Single mutations in a minibinder against a CoA-binding domain-containing protein

The target was a CoA-binding domain-containing protein from Candidatus Falkowbacteria.

Target sequence: MRLTKNKIVAVVGASADPEKYGNKILNTLKVKGVKVYPVNPKADCIGGLRVWHSLKELPEKPDIISIVVPPAVSLQIVEQAKELGFDNLWFQPGSFDEQVIKKAESLNLNIEIEACILVAAISL

Starting sequence of the 94-residue minibinder: SLKRLSLDEVVEIVQEKIREVFREKDREKAKRLGERLLREFTRLLEEQLEAGEEEEEEEERRVTEEDAEELLEFFRMMLSFIFNGDFIDEEDYQ

Predicted starting complex, target first:
């Protein structure tokens, strides 16, 4: 799973709070020229971008789903991603546990759990 | 500095060391490893910035001061999350 400027990234766990991972990921990718869709169940707008309340509401298929939500929520996201045919999940620290990993692998999804998407974005 | 590295090479080194932190299951050992790596990255990046003056023309990008600042910031954010459990917005998902 490789981050490039031509990728479409859904940020599940996007946040308006500048101290949260979901805020930093969204803003960094946007500044680097990556097309981003903020996904958050409650917010309507973050940083001038329309927020989508679920993966199924997205207007197009993302190439990568960046996941920065609690593990119980990540488990739901994994199931939704499989159902929608979104195959590439990039988890940040704290967004997964063994149950999340086993579920994603059982569904034959492609997961990244050992790299930071922010660090990957520096070389864009 | 013994070797000049491209930005891509530095990013790969940082990601590999991040993997070491992720693979460490003991929270206290992971914290100590992360703190050591932060010092090592600071030293590496300082060496790369000083080495840039002798640069021959190359295809690959070199580490800039801005790149180094971002790398250290993002690594610190990751470590703070591992140590404190901060940075994920749990309130929206209650």
């Amino acid at each position: 799973m490789r981050l490039t400027k031509n990728k479409i990234v859904a940020v599940v766990g996007a946040s308006a709070d500048p101290e949260k991972y979901g805020n930093k990921i969204l803003n960094t990718l946007k500044v680097k020229g990556v097309k981003v869709y903020p996904v958050n169940p409650k917010a309507d707008c973050i940083g001038g971008l329309r927020v989508w309340h679920s993966l199924k509401e997205l207007p197009e298929k993302p190439d990568i789903i960046s996941i920065v939500v609690p593990p119980a929520v990540s488990l739901q996201i994994v199931e939704q991603a499989k159902e929608l045919g979104f195959d590439n999940l990039w988890f940040q620290p704290g967004s997964f546990d063994e149950q999340v990993i086993k579920k994603a692998e059982s569904l034959n999804l492609n997961i990244e759990i050992e790299a930071c998407i922010l660090v990957a974005a520096i070389s864009l | 500095s013994l070797k000049r590295l491209s930005l891509d090479e530095v990013v790969e080194i940082v990601q590999e060391k991040i993997r070491e932190v992720f693979r460490e299951k003991d929270r206290e050992k992971a914290k100590r490893l992360g703190e050591r790596l932060l010092r090592e990255f600071t030293r590496l990046l300082e060496e790369q910035l000083e080495a840039g003056e002798e640069e021959e023309e190359e295809e690959e990008r070199r580490v800039t001061e801005e790149d180094a600042e971002e790398l250290l910031e993002f690594f610190r954010m990751m470590l703070s999350f591992i140590f404190n459990g901060d940075f994920i917005d749990e309130e929206d998902y209650q």

All structures and binding changes described here were predicted computationally, and none was measured in the laboratory.

In step 1, with F to W at position 74, the binder was predicted to rank below the parent sequence, the best design so far, and the mutation was dropped. F74, in the binder's third helix, had rested against target K24, T28, L118 and I122. W74 lost T28, and the salt bridge from neighboring binder E73 to target K24 also disappeared. Despite new contacts elsewhere, the larger indole ring seemed to fit this largely nonpolar patch less well than a phenyl ring.

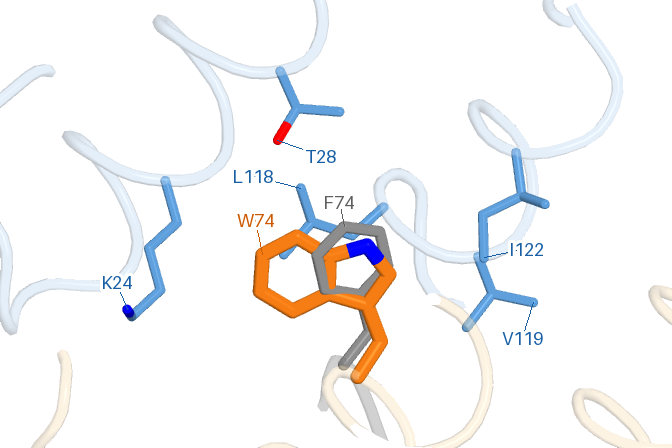
F to W at position 74, with the old side chain in gray, the new one in orange and target K24, T28, L118, V119 and I122 in blue. In every panel, a dashed line is a polar contact in that particular model; only those that persist from model to model count as bonds in the text.

In step 2, M to I at position 77, taken on its own, appeared binding-neutral in the prediction and was not kept. Both side chains lay against target Y21 and K24 from the third helix, suggesting that a branched hydrophobic residue could cover this surface as well as a flexible, unbranched one.

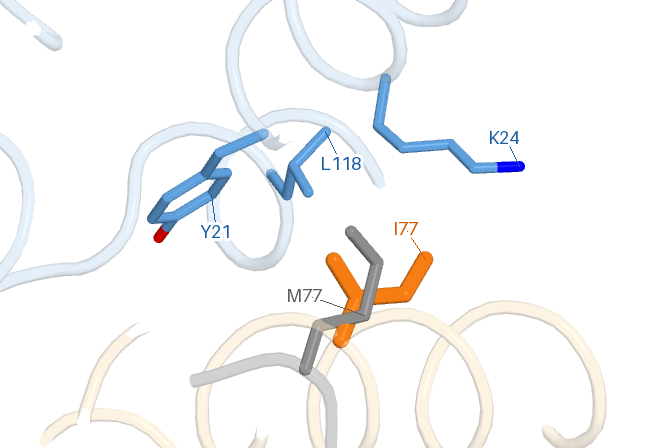
M to I at position 77, with target Y21, K24 and L118.

In step 3, in terms of predicted binding, F to M at position 81 was an improvement over the parent sequence. F81, further along the third helix, had touched target Y21, P93 and G94, whereas M81 touched only Y21 and P93. The contacts alone did not explain the gain, although a flexible methionine may have settled between the tyrosine and proline more easily than a rigid ring. This variant became the parent sequence.

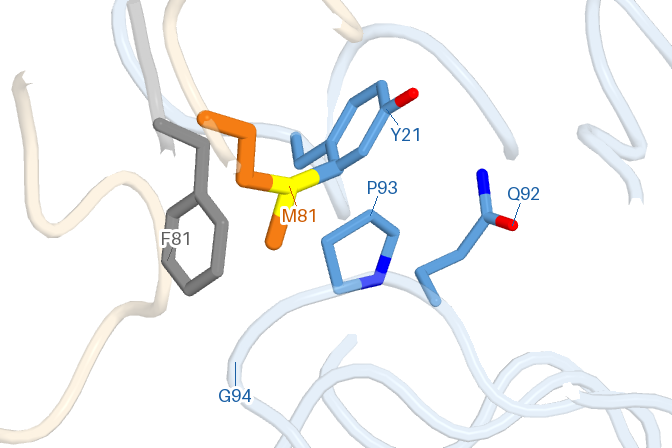
F to M at position 81, with target Y21, Q92, P93 and G94.

In step 4, the predicted affinity conferred by Q to K at position 15 trailed that of the parent sequence by a wide margin, and the mutation was discarded. Q15, in the binder's first helix, had lain against target A115 and V119 and hydrogen-bonded to the backbone of C116. K15 made no lasting contact, and binder D8 and R23 lost their polar links to target S123 and E114. A charged amine was probably a poor substitute for a neutral amide at this partly nonpolar site.

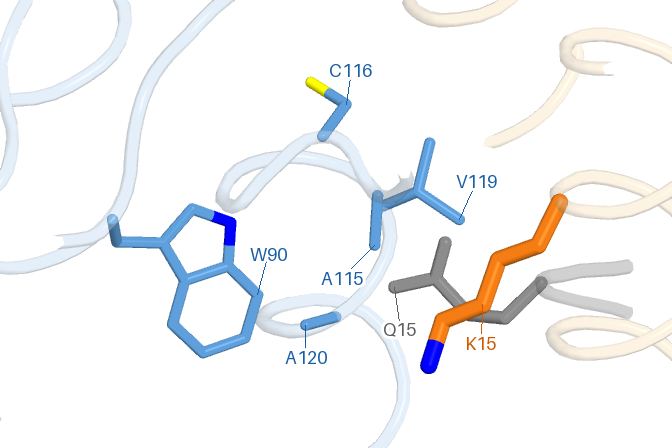
Q to K at position 15, with target W90, A115, C116, V119 and A120.

In step 5, E to G at position 73 was predicted to leave binding about unchanged, and the parent sequence stood. E73, in the third helix, had formed a salt bridge with target K24, which glycine could not replace. That ion pair evidently contributed little, as is common when charges remain exposed to water.

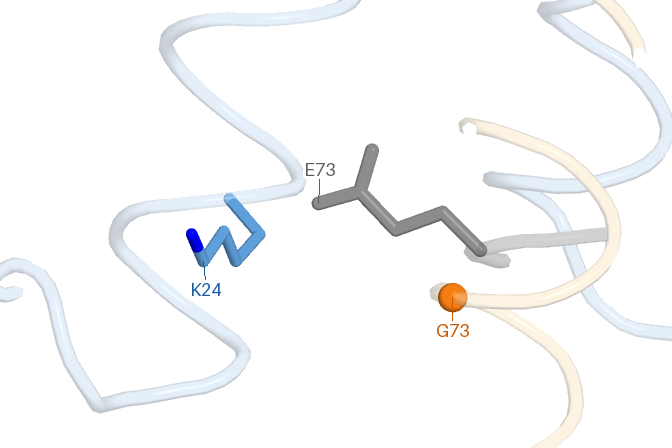
E to G at position 73, with target K24.

In step 6, with Q to V at position 15, the binder was predicted to rank far below the parent sequence, so Q15 stayed. The variant could not be placed reliably on the target, leaving its contacts unknown. Valine is short and has no side-chain group able to hydrogen-bond to the backbone of target C116. Together with the lysine result, this suggested that the site needed both the reach and the neutral polar tip of glutamine.

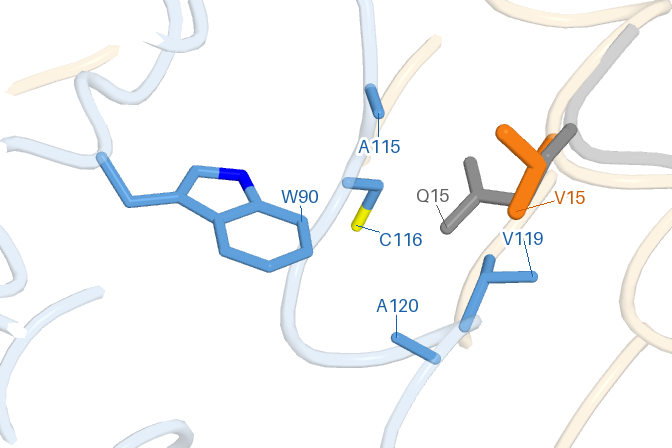
Q to V at position 15, with the variant laid onto the earlier design's pose beside target W90, A115, C116, V119 and A120.

In step 7, E to R at position 90 appeared by itself to be neutral for modelled binding and was not retained. This residue, in the binder's C-terminal loop, leaned against target P70 before and after the charge reversal. The contact probably involved nonpolar atoms common to both residues and did not depend on charge.

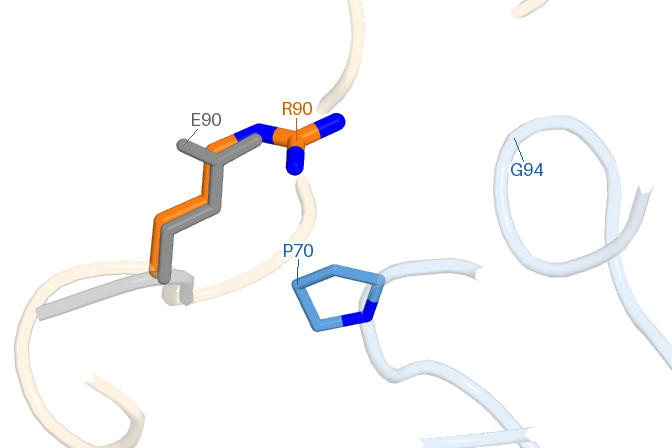
E to R at position 90, with target P70 and G94.

In step 8, R to E at position 23 was a step backward from the parent sequence in predicted binding and was rejected. R23, in the first helix, had rested against target E114 and formed a salt bridge with it. E23 did neither, and binder F22 also lost its contact with E114, while binder F74 and I88 lost target T28 and S95. Replacing an attraction with a possible repulsion may have loosened the interface beyond the mutated site.

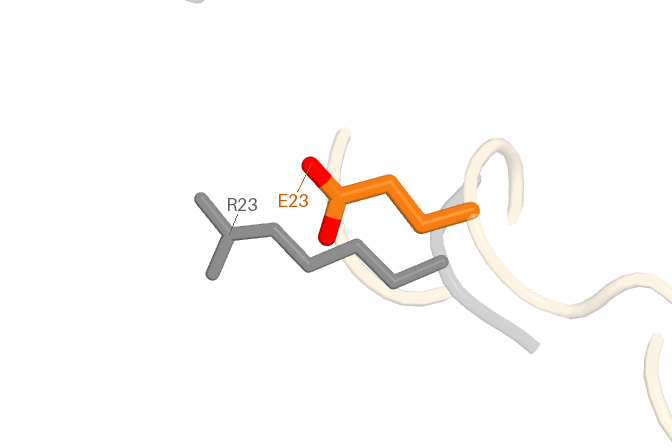
R to E at position 23, with the old binder laid onto the new pose and no target residue close enough to be drawn.

In step 9, the computed affinity with E to K at position 90 roughly equaled that of the parent sequence, which was retained. K90 only grazed target P70, against which E90 had rested. As with arginine, a positive charge was tolerated, and even the weakened proline contact carried no evident cost.

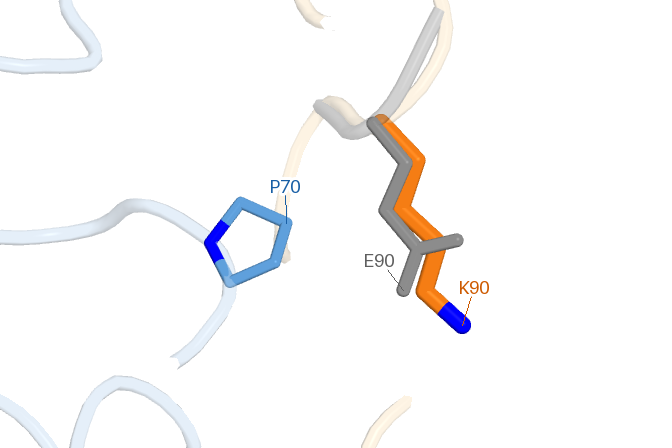
E to K at position 90, with target P70.

In step 10, against the parent sequence, V to W at position 11 was predicted to give a much poorer binder and was set aside. V11, in the first helix, had nestled against target V119 and I122, but W11 reached only I122. Binder L7 lost target I122 and S123, and the hydrogen bond to S123 came from binder Q15 instead of D8. The bulky ring probably pushed the first helix out of its close fit against the target helix.

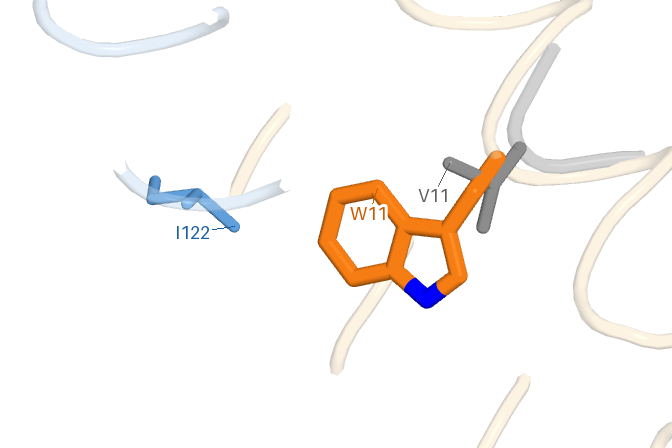
V to W at position 11, with the old binder laid onto the new pose beside target I122.

In step 11, with D to W at position 67, the binder fell far below the parent sequence in the predicted ranking, and the mutation was dropped. D67, in the third helix, had touched target I122, and W67 touched both I122 and S123. However, binder L7 and V11 lost I122, and binder D8 lost its hydrogen bond to S123. Tryptophan seemed to win its own contacts by displacing the first helix, a loss that new contacts elsewhere did not offset.

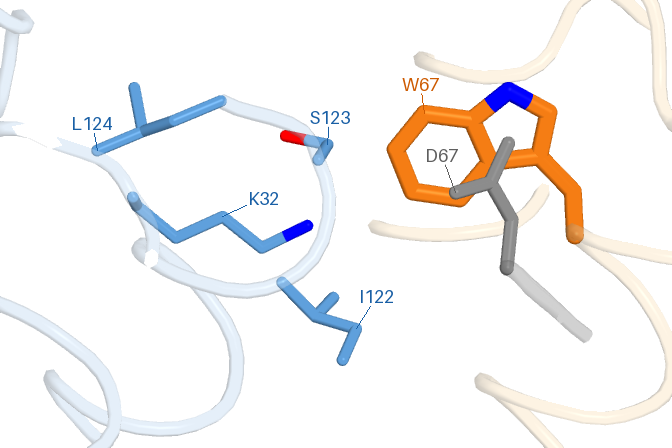
D to W at position 67, with target K32, I122, S123 and L124.

In step 12, D to Y at position 92, taken alone, appeared to have no real effect on predicted binding and was not adopted. D92, in the C-terminal loop, had hydrogen-bonded to target N40 and lain against N40 and K42. Y92 gave up the hydrogen bond and spread over target S15, N40 and P41. The ring's contacts may have compensated, or the position may simply have mattered little.

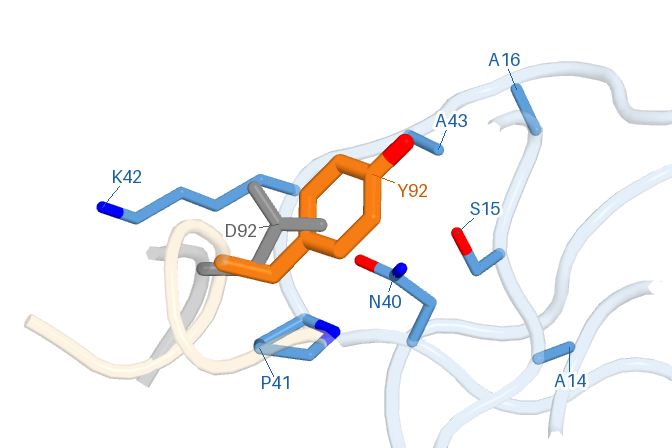
D to Y at position 92, with target S15, N40, P41 and K42.

In step 13, D to E at position 92 was neither a gain nor a loss in modelled binding, and the parent sequence stood. The longer acid kept the hydrogen bond to target N40 but no longer lay against N40 or K42. With aspartate, tyrosine and glutamate faring alike, the position appeared permissive.

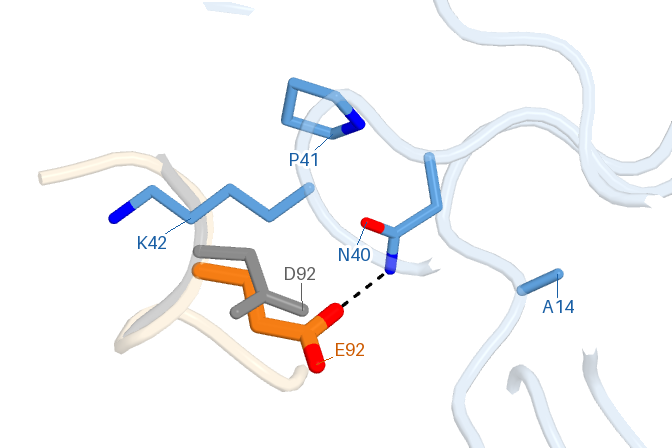
D to E at position 92, with target A14, N40, P41 and K42.

In step 14, the predicted affinity conferred by F to G at position 87 exceeded that of the parent sequence. F87, in the loop after the third helix, had rested against target Y21 and formed a backbone-to-backbone hydrogen bond with it. G87 kept that bond, and new hydrogen bonds to Y21 arose from binder D86 and the backbone of binder M77. Removing the ring may have let the binder close more tightly around the tyrosine. This variant, carrying both M81 and G87, became the parent sequence.

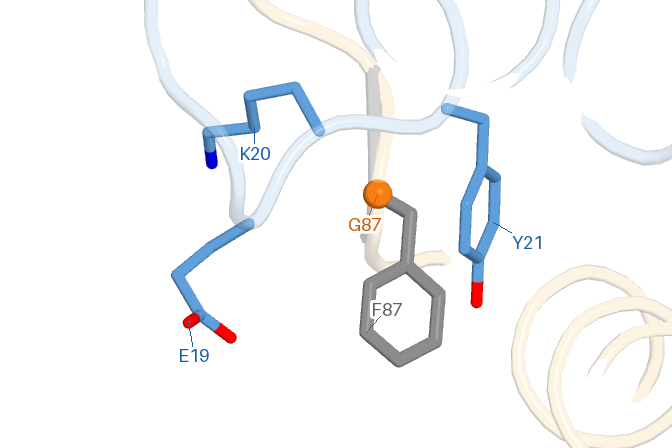
F to G at position 87, with target E19, K20 and Y21.

In step 15, G to W at position 87 was predicted to leave the binder far poorer than the parent sequence, so G87 stayed. W87 preserved the backbone bond to target Y21 and added contacts with target Y21, P93 and G94, but the hydrogen bonds from binder M77 and D86 to Y21 vanished. The order of glycine, then phenylalanine, then tryptophan suggested that bulk here crowded the site, however much surface it touched.

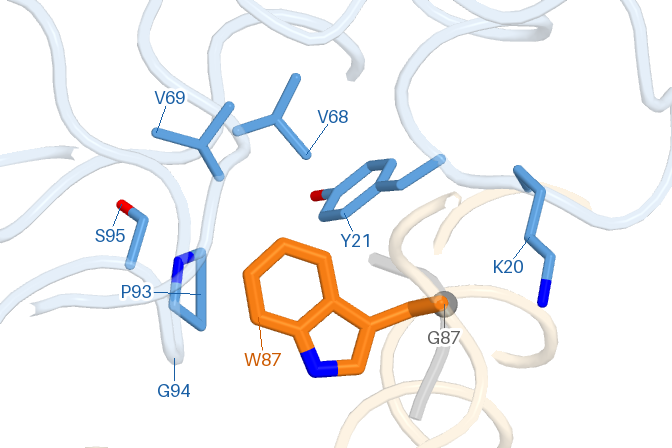
G to W at position 87, with target K20, Y21, V68, V69, P93, G94 and S95.

In step 16, with N to D at position 84, the binder was predicted to rank alongside the parent sequence, and the mutation was not kept. Neither residue, late in the third helix, made a persistent contact with the target. The hydrogen bond from binder D86 to target Y21 was lost without evident cost, so that bond alone was unlikely to explain the benefit of G87.

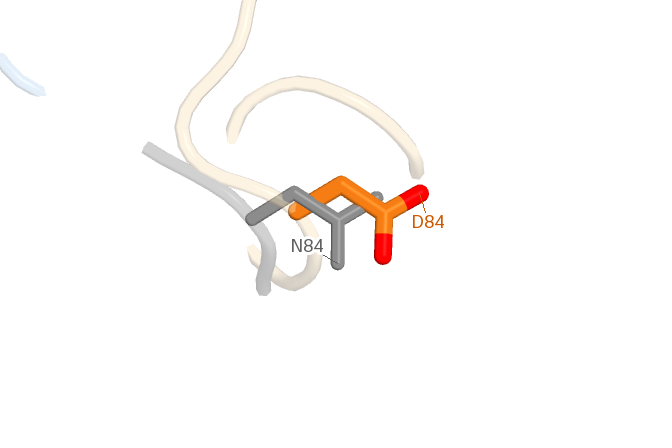
N to D at position 84, with no target residue close enough to be drawn.

In step 17, S to G at position 80 on its own appeared neutral for computed binding and was not carried forward. S80, in the third helix, had only brushed target Y21, and G80 made no sustained contact. Binder D86 again lost its bond to Y21, while binder D67 gained target I122 and binder D92 lost target K42. The serine side chain seemed dispensable.

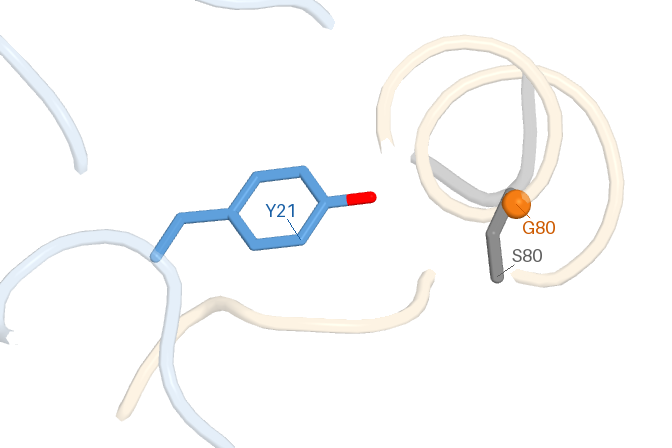
S to G at position 80, with target Y21.

In step 18, in terms of predicted binding, M to A at position 77 was a setback relative to the parent sequence and was rejected. A77 still touched target Y21 and K24, but its backbone no longer hydrogen-bonded to Y21. Binder F74, D86 and I88 also lost contacts with target K24, Y21 and S95, respectively. Since isoleucine had been tolerated in an earlier parent, the position probably needed more hydrophobic bulk than a methyl group supplied.

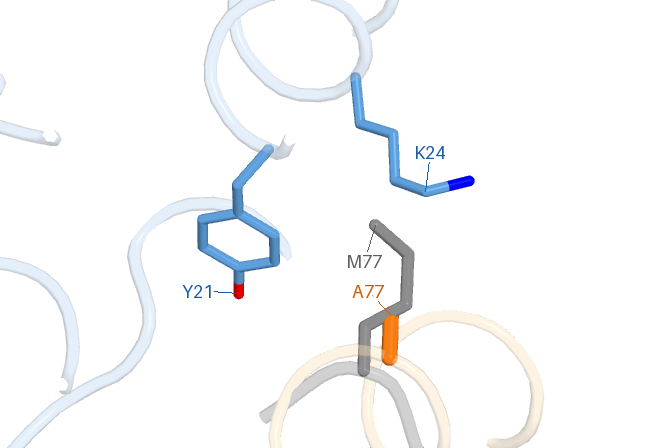
M to A at position 77, with target Y21 and K24.

In step 19, the predicted affinity with E to S at position 91 was on a par with that of the parent sequence, which was retained. Both residues, in the C-terminal loop, made only marginal contact with target K42, and binder D92 gained a contact with target P41. The negative charge apparently drew little benefit from the nearby lysine.

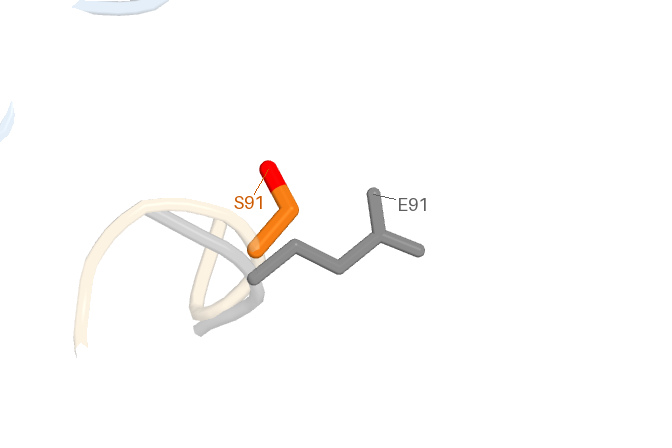
E to S at position 91, with no target residue close enough to be drawn.

The best design overall was that of step 14, which combined F to M at position 81 with F to G at position 87. It was predicted to bind far better than the starting design, and its interface was modelled with confidence.

Final sequence: SLKRLSLDEVVEIVQEKIREVFREKDREKAKRLGERLLREFTRLLEEQLEAGEEEEEEEERRVTEEDAEELLEFFRMMLSMIFNGDGIDEEDYQ

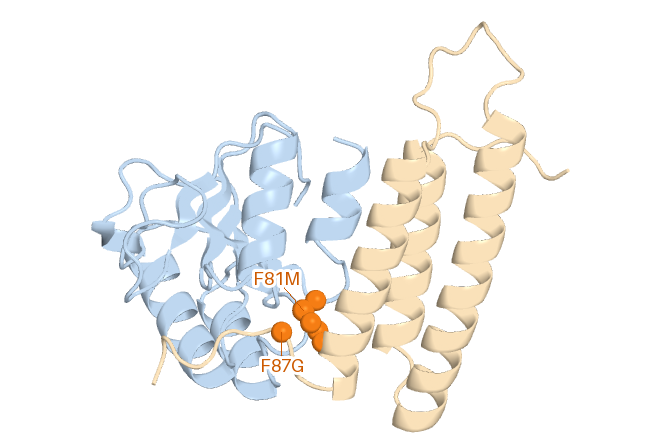
The final complex, with the target in pale blue, the binder in pale orange and the mutated positions 81 and 87 as orange spheres.

The predictions favored a close, uncrowded fit at two regions of the target. At the helix bearing target L118, V119, I122 and S123, they favored a small hydrophobic residue at binder position 11, phenylalanine over tryptophan at 74, and glutamine at 15 to hydrogen-bond to the backbone of target C116. Arginine was preferred to glutamate at binder position 23, near target E114, although their salt bridge was not evident in the final model. Around target Y21 and P93, the predictions favored a sizeable aliphatic residue at binder position 77, methionine over phenylalanine at 81, and glycine at 87, bonded to Y21 through its backbone.

Binder L7, V14, L71, I82, I88 and Y93 supplied further nonpolar contacts but were not varied, while positions 73, 80, 84, 90, 91 and 92 tolerated the substitutions tried. The predictions argued most strongly against replacing binder Q15 with lysine or valine, and against tryptophan at binder positions 11, 67 and 87, where added bulk came at the expense of neighboring contacts.